# A nanobody against a Polaribacter plasmid stabilization protein

Let's begin with the surface our nanobody covers. It is a mostly helical face of a plasmid stabilization protein from Polaribacter, where hydrophobic side chains lie beside a run of acidic ones and a strand contributes a tryptophan.

Here is the target: MRIVWNQNALDSLDKNINHLKKNWSTDVLVNFLDIVDEKVELLKTYPEMGIICEFKPIFRQLVITKHITLFYEVETDEIYLHLFWLNFSDSLELQMLLS

And here is the starting nanobody: QVQLVESGGALVQPGGSLRLSCAASGFAVSSGNFRWYRQAPGKEREWVAGMWGRSAFISYEDSVKGRFTISRDDARNTVYLQMNSLKPEDTAVYYCNVKYGSNYWGQGTQVTVSS

Here is the predicted structure of the unmutated complex.
Amino acid sequence: MRIVWNQNALDSLDKNINHLKKNWSTDVLVNFLDIVDEKVELLKTYPEMGIICEFKPIFRQLVITKHITLFYEVETDEIYLHLFWLNFSDSLELQMLLS
Amino acid sequence: QVQLVESGGALVQPGGSLRLSCAASGFAVSSGNFRWYRQAPGKEREWVAGMWGRSAFISYEDSVKGRFTISRDDARNTVYLQMNSLKPEDTAVYYCNVKYGSNYWGQGTQVTVSS
């Protein structure tokens, strides 16, 4: 299966990177990116490992860290990464970004 | 045996360019998550750039964004750091680092940008 990064996924990853740069050490940032790589690679083998998103069931949710969740979609030959979301943030914004 | 060997460090004038190499052995570079770090005298080691090759993701420290480019040559099993528009504050020992199960480090290569 092929991984496709949509623009919202790229933008939200960059937002999380900038947050980590400001508030945490470089080691925390690098470890986070290693985890993103590991989990995204696992999706190629286990595309349905994330749980179904209840409010928009075309999406699945995969926990990256206890603070960050990846929303993604499985198609026939491709996995579309849609959003890296900071957990416990504004739920109205989440619903808007996934609409 | 995983090994990384950096090369290409030199003395260069401000505004100049330099390409660092990190030759890897014991694994394919496409299988590792590569980073460049640097450490200036009396300062903490700082992250410069990273390449997460399997997920096709690259990221840069803000101060080098637009000037430095990380790249990979799978045939030569080597990772590069192209450094353009060099400034005196880029003077440091540059280290290649890979996460491949464990973390592995090279011995470093000295870059000096003299004003």

Every structure and every change in binding is a computed prediction, unconfirmed by measurement. Numbering is sequential along each chain and follows no antibody scheme.

At the start, the binder's CDR2 loop lies across target I17, L33 and D37, while CDR1 and CDR3 meet target D34. Each round modifies the baseline, our best design so far, and is compared with it.

## Round 1: N33A

Binder N33, in CDR1, hydrogen-bonds to target D34 and D37. The way I read the prediction, N33A is a non-event for binding. Both bonds vanish, but the binder shifts, bringing its R35 against target L33 and its F57 against target L10. Such contacts may compensate. We keep the baseline.

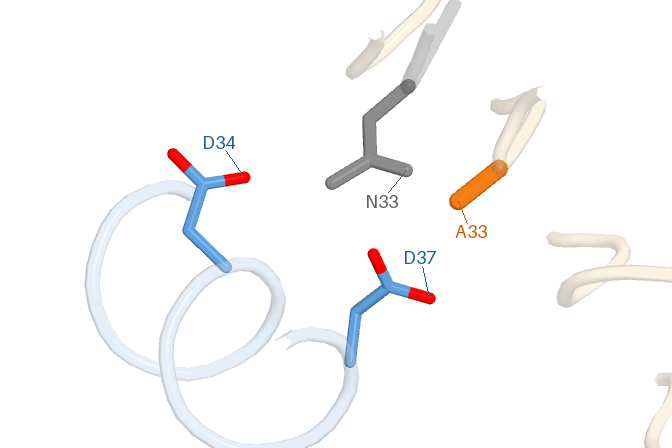
N33A beside target D34 and D37, with the old side chain gray, the new one orange and target residues blue. These views use one predicted model apiece and draw its polar contacts as dashes; some don't hold up in repeat predictions, and the text doesn't count them.

## Round 2: K99G

Binder K99, in CDR3, rests against target D34. Following K99G, the complex is predicted to be far less stable. The variant has no reliable pose to inspect, but I suspect that a long, positive side chain matters beside this acidic patch.

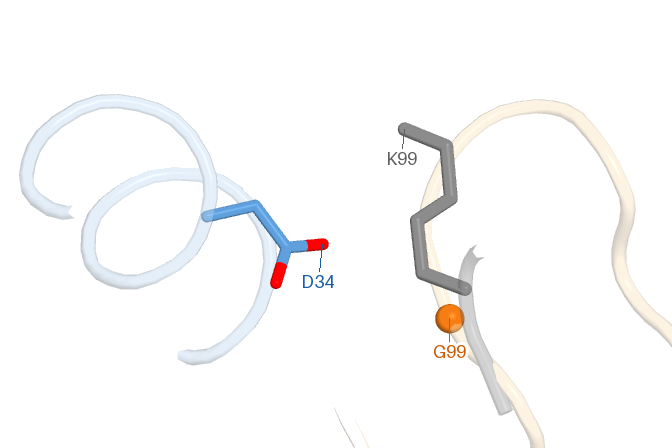
K99G near target D34, with the variant laid onto the earlier design's pose.

## Round 3: W52M

Binder W52, in CDR2, leans on target L33 and D37 and hydrogen-bonds to D34. For the W52M variant, predicted binding is weaker than the baseline's. Methionine touches target W5 instead. It has neither tryptophan's broad ring nor its NH donor, which likely explains the loss.

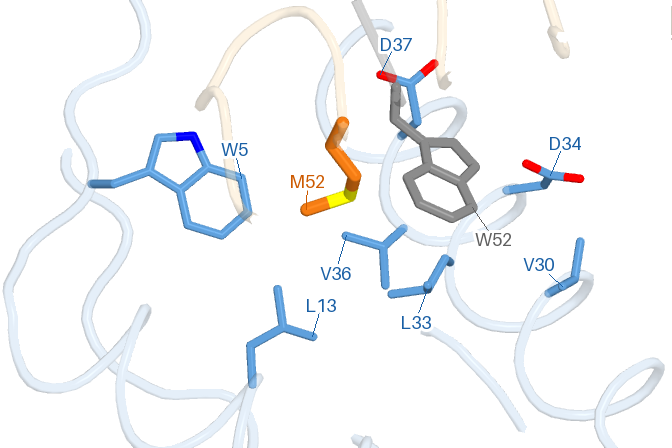
W52M among target W5, L33, D34 and D37.

## Round 4: S59G

Binder S59, in CDR2, only grazes target I17. The prediction: S59G leaves binding as is. Glycine makes no lasting contact, and the serine apparently had little to give up. The baseline stands.

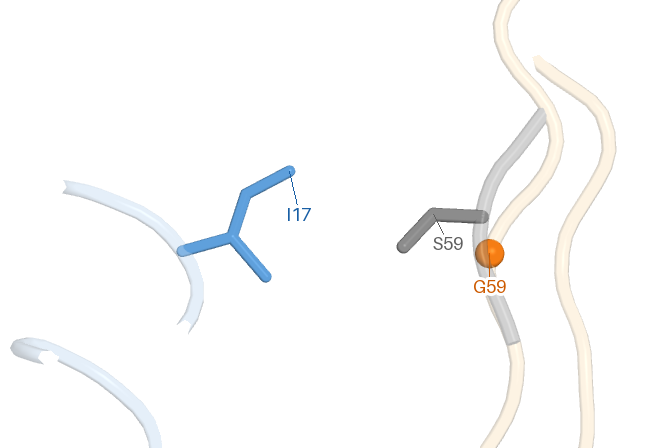
S59G beside target I17.

## Round 5: S55G

Binder S55, in CDR2, makes backbone hydrogen bonds with target W5 and D37, and its side chain also bonds to D37. Per the model, S55G probably enhances recognition of the target.

Glycine itself has no steady contact, but its neighbors rearrange. Binder G53 gains a backbone hydrogen bond to target D37, and binder R54 moves its salt bridge from target D37 to E41. Glycine's flexibility may let the loop settle more comfortably. We carry S55G forward.

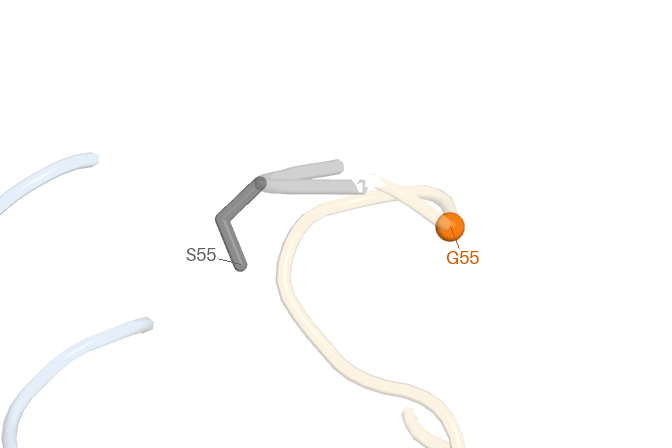
S55G, with the old binder laid onto the new pose and no target residue close enough to draw.

## Round 6: G53R

Binder G53 now holds that backbone bond to target D37. As I read the prediction, G53R is a large loss for binding. Arginine lies against target W5, the bond disappears, and binder A56 and F57 lose their own contacts with W5. The long side chain seems to displace its neighbors, however suitable its charge looks.

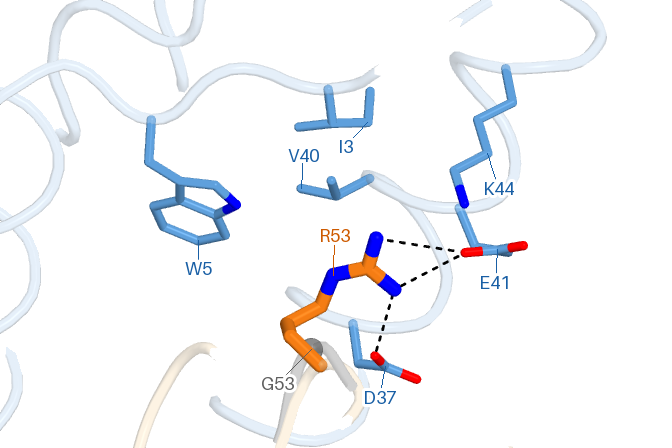
G53R near target W5, D37, V40 and E41.

## Round 7: R54Y

Binder R54, in CDR2, forms a salt bridge with target E41. Following R54Y, the modelled complex is about equally stable. Tyrosine only brushes E41, suggesting that the bridge contributes little. Arginine stays.

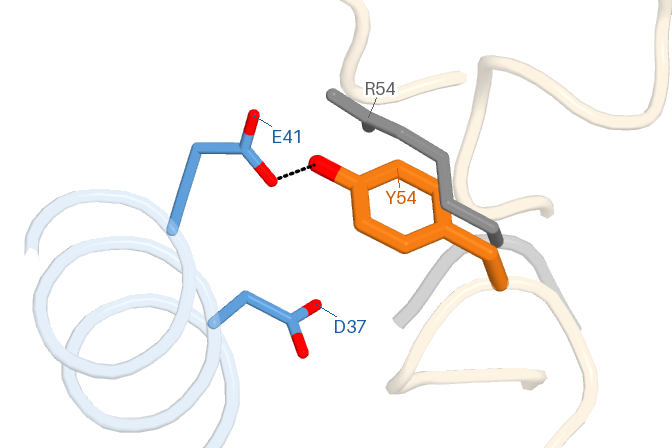
R54Y beside target D37 and E41.

## Round 8: R35F/G53L/F57I

Binder R35, in CDR1, pairs with target D34, and binder G53 bonds to target D37. Binder F57, in CDR2, touches target W5, L13, L33 and V36. The R35F/G53L/F57I variant is predicted to bind more weakly than the baseline.

Leucine keeps the backbone bond and contacts target W5, D37 and V40, while isoleucine retains target W5 and L13. Phenylalanine cannot form the salt bridge to D34, though binder K99 picks one up. Losing arginine may be the cost, but this round cannot separate the substitutions.

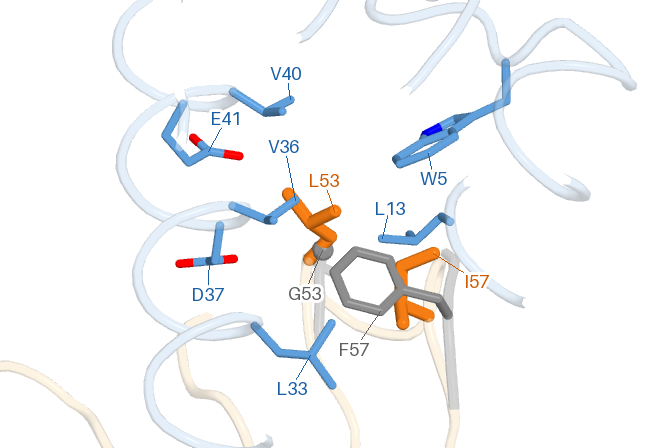
F57I and G53L among target W5, L13, D37 and V40.

## Round 9: G53A/A56D/S59G

Within the binder's CDR2, G53 bonds to target D37, A56 rests on target W5, and S59 skims the helical surface. The prediction: G53A/A56D/S59G greatly weakens binding. No dependable pose emerges. A charged aspartate could be unwelcome against the tryptophan, but I cannot assign the loss to one substitution.

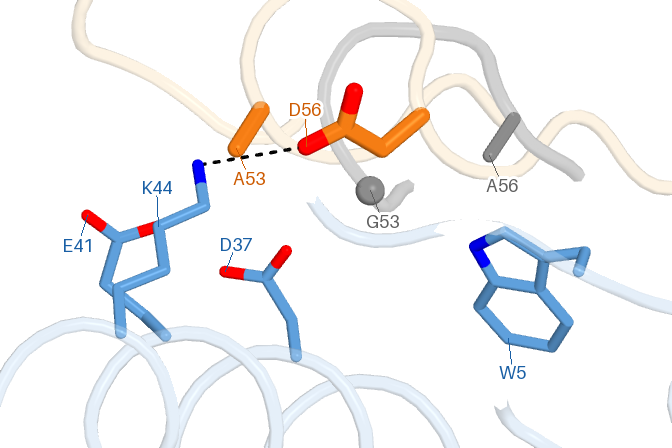
A56D and G53A near target W5, D37, E41 and K44.

## Round 10: K99R

We return to binder K99, lying against target D34. Per the model, K99R probably leaves recognition intact. Arginine preserves that contact and adds salt bridges to target D34 and E38. Surface charge pairs compete with water, which may explain why they bring no clear benefit. We keep lysine.

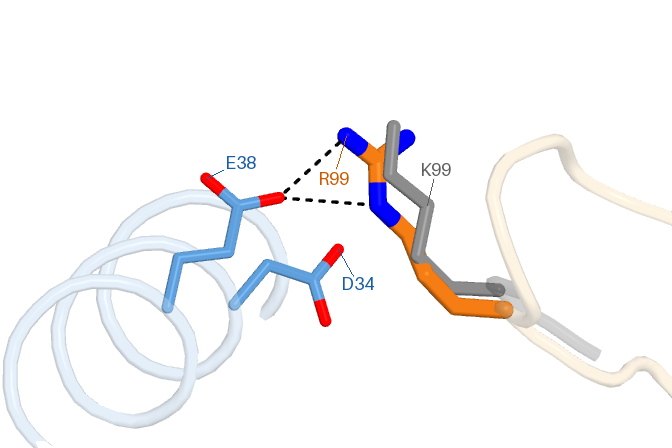
K99R beside target D34 and E38.

## Round 11: S102R

Binder S102, in CDR3, has no persistent contact with the target. The way I see the prediction, S102R is a non-event. Arginine finds no partner either, presumably because this position lies outside the interface, and we leave it behind.

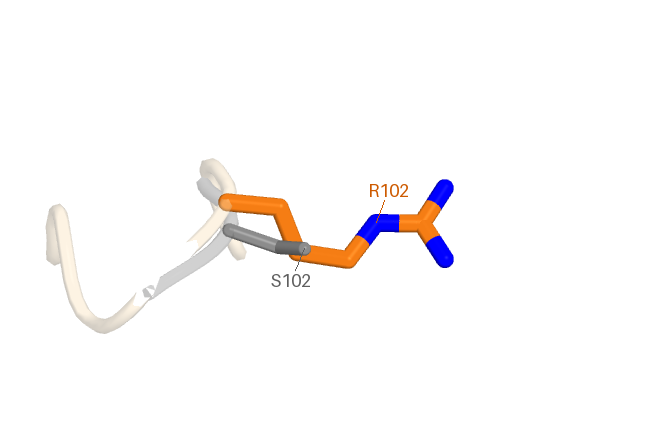
S102R, with no target residue close enough to draw.

## Round 12: R54G

Next, binder R54, the partner of target E41, becomes glycine. Following R54G, the complex is predicted to be about as stable as before. The position loses steady contact altogether, further evidence that its salt bridge is dispensable. The baseline is unchanged.

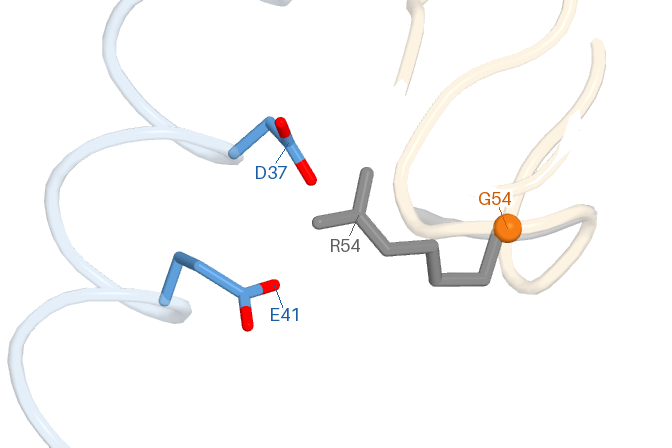
R54G near target D37 and E41.

## Round 13: F57H

Binder F57 sits among target W5, L13, L33 and V36. For the F57H variant, computed binding is weaker than the baseline's. Histidine touches target L13, I17 and L33 but gives up W5 and V36, and binder A56 also loses target W5. A polar ring probably suits this hydrophobic patch poorly.

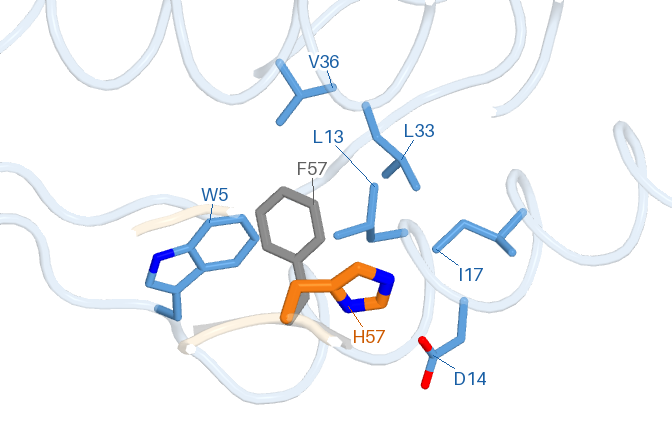
F57H among target W5, L13, I17, L33 and V36.

## Round 14: R54Q

Here neutral glutamine replaces binder R54, which pairs with target E41. The prediction: R54Q leaves binding much as it is. Glutamine makes only glancing contact with target K44, so charge again seems optional here. We stay with the baseline.

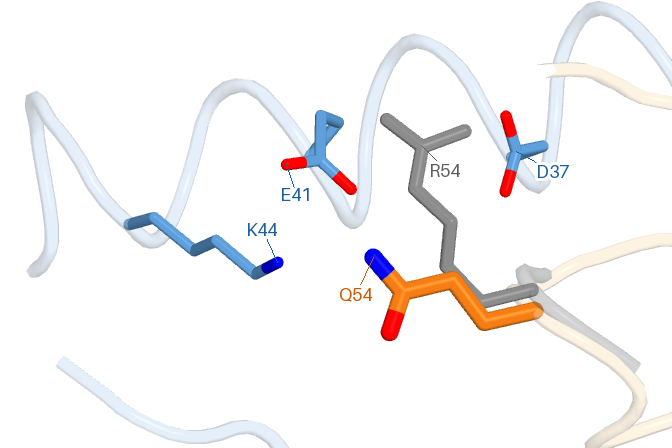
R54Q near target D37, E41 and K44.

## Round 15: R35Y/A56L/F57M

Binder R35 pairs with target D34, while binder A56 and F57 cover the patch around target W5. Per the model, R35Y/A56L/F57M probably impairs recognition severely. There is no trustworthy pose to explain why. Lost charge and crowding near W5 are both plausible, but neither is tested alone.

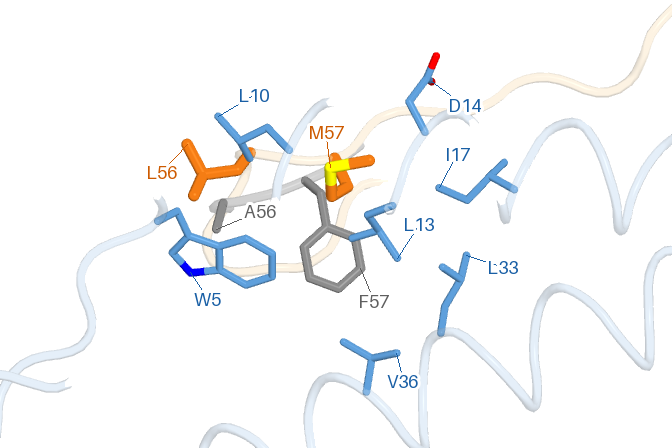
F57M and A56L among target W5, L13, L33 and V36.

## Round 16: W52F

In this baseline, binder W52 covers target V30, L33 and D34 and hydrogen-bonds to D34. As I read the prediction, W52F is a large loss for binding.

The pose shifts. Phenylalanine meets target I17 and L33, binder framework residue W47 leaves target T26 and V30, and binder G53 loses its bond to target D37. Taken with the methionine result, this suggests that a hydrophobic side chain is not enough: tryptophan's shape and NH donor may hold the binder in register.

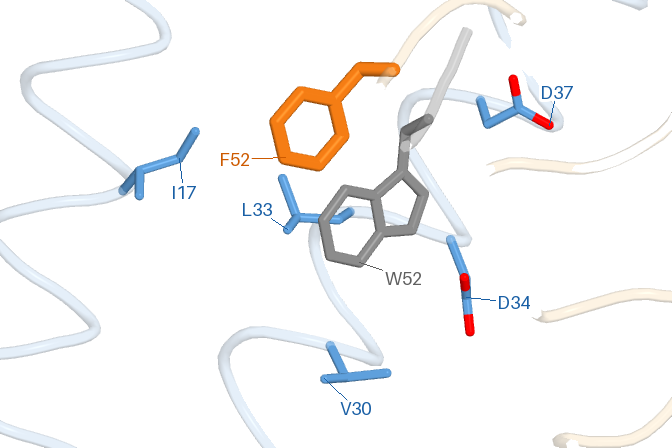
W52F among target I17, V30, L33, D34 and D37.

## Round 17: N33H

Binder N33 now touches target D37 and hydrogen-bonds to it. Following N33H, the modelled complex is less stable. Yet histidine keeps both interactions and adds contact with target D34, so the contacts do not explain the loss.

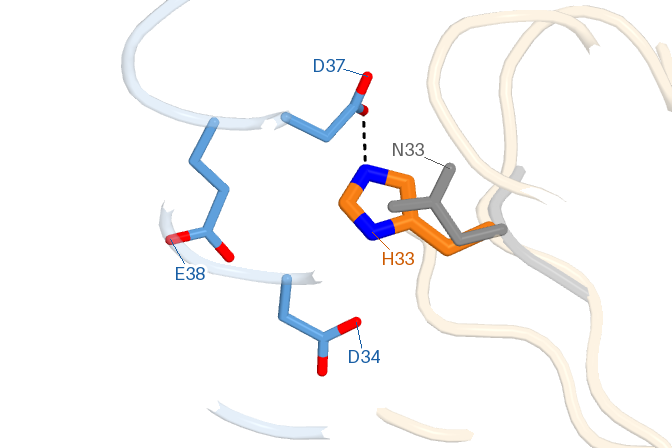
N33H beside target D34, D37 and E38.

## Round 18: F57I

Binder F57, against target W5, L13, L33 and V36, now becomes isoleucine on its own. The F57I variant is predicted to bind more strongly than the baseline.

Isoleucine keeps target W5, L13 and L33 and loses V36. No new contact explains the gain, though a compact, branched hydrophobe may fit more easily. The loss in round 8 therefore probably arises from the other substitutions or from the combination. We carry F57I forward alongside S55G.

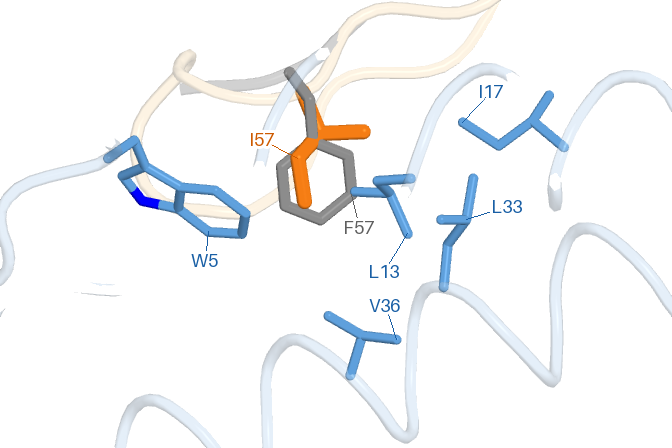
F57I among target W5, L13, I17, L33 and V36.

## Round 19: F34M/G53N/A56V

Binder F34, in CDR1, makes no regular contact with the target. Binder G53 has its backbone bond to target D37, and binder A56 touches target W5. The prediction: F34M/G53N/A56V strengthens binding.

Asparagine preserves the backbone bond and nestles against target W5 and D37, valine stays on W5, and methionine remains out of contact. Meanwhile, binder N33 loses its hydrogen bond to target D37, and binder I57 loses target L33. A snugger fit around W5 may outweigh these losses, although no single substitution can take the credit. All three join the baseline.

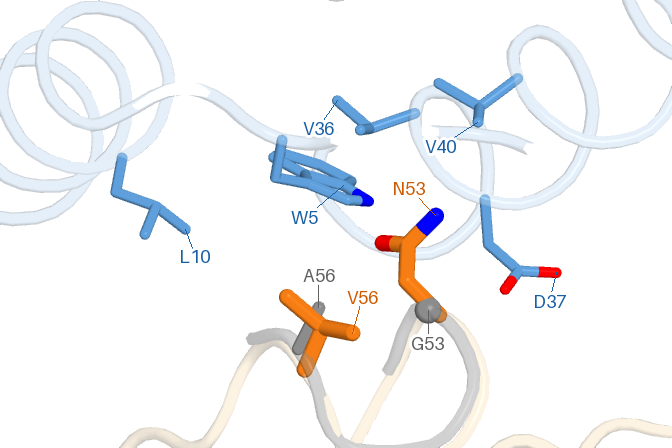
G53N and A56V among target W5, L10, V36, D37 and V40.

## The final design: F34M/G53N/S55G/A56V/F57I

This is our best design, predicted to bind far better than the starting nanobody.

Here is its sequence: QVQLVESGGALVQPGGSLRLSCAASGFAVSSGNMRWYRQAPGKEREWVAGMWNRGVIISYEDSVKGRFTISRDDARNTVYLQMNSLKPEDTAVYYCNVKYGSNYWGQGTQVTVSS

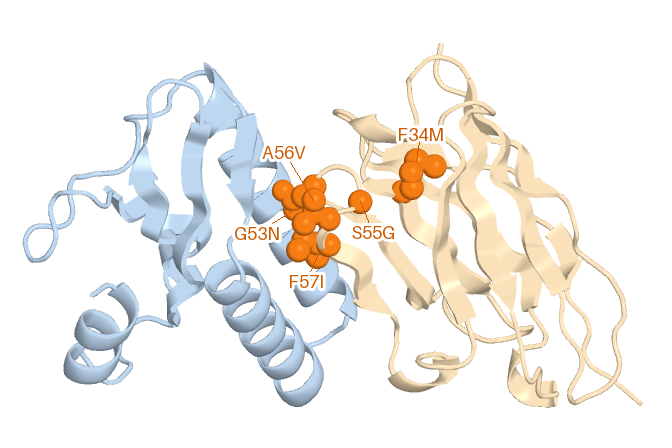
The whole final complex, with the target pale blue, the binder pale orange and the side chains that differ from the start as orange spheres.

## What this target wants from a binder

The predictions favor tryptophan at binder position 52, covering target V30 and L33 and donating a hydrogen bond to D34. Beside that aspartate, they favor a long, positive side chain at binder position 99. Binder R35 also pairs with target D34, though it is never changed alone. The framework contacts, likewise untested individually, place binder W47 on target T26, L29 and V30, and binder Y60 and D62 on target K21.

Around target W5 and L13, the favored CDR2 has glycine at 55 and a branched hydrophobe, isoleucine, at 57. Asparagine at 53 and valine at 56 do well as a group with methionine at 34. Binder positions 54, 59 and 102 appear indifferent to the single substitutions tried.

In the binder, the predictions argue against replacing W52, stripping the side chain from K99, putting arginine at 53, or putting histidine at 33 or 57. On this surface, they appear to reward a well-fitting CDR2 loop more than extra salt bridges.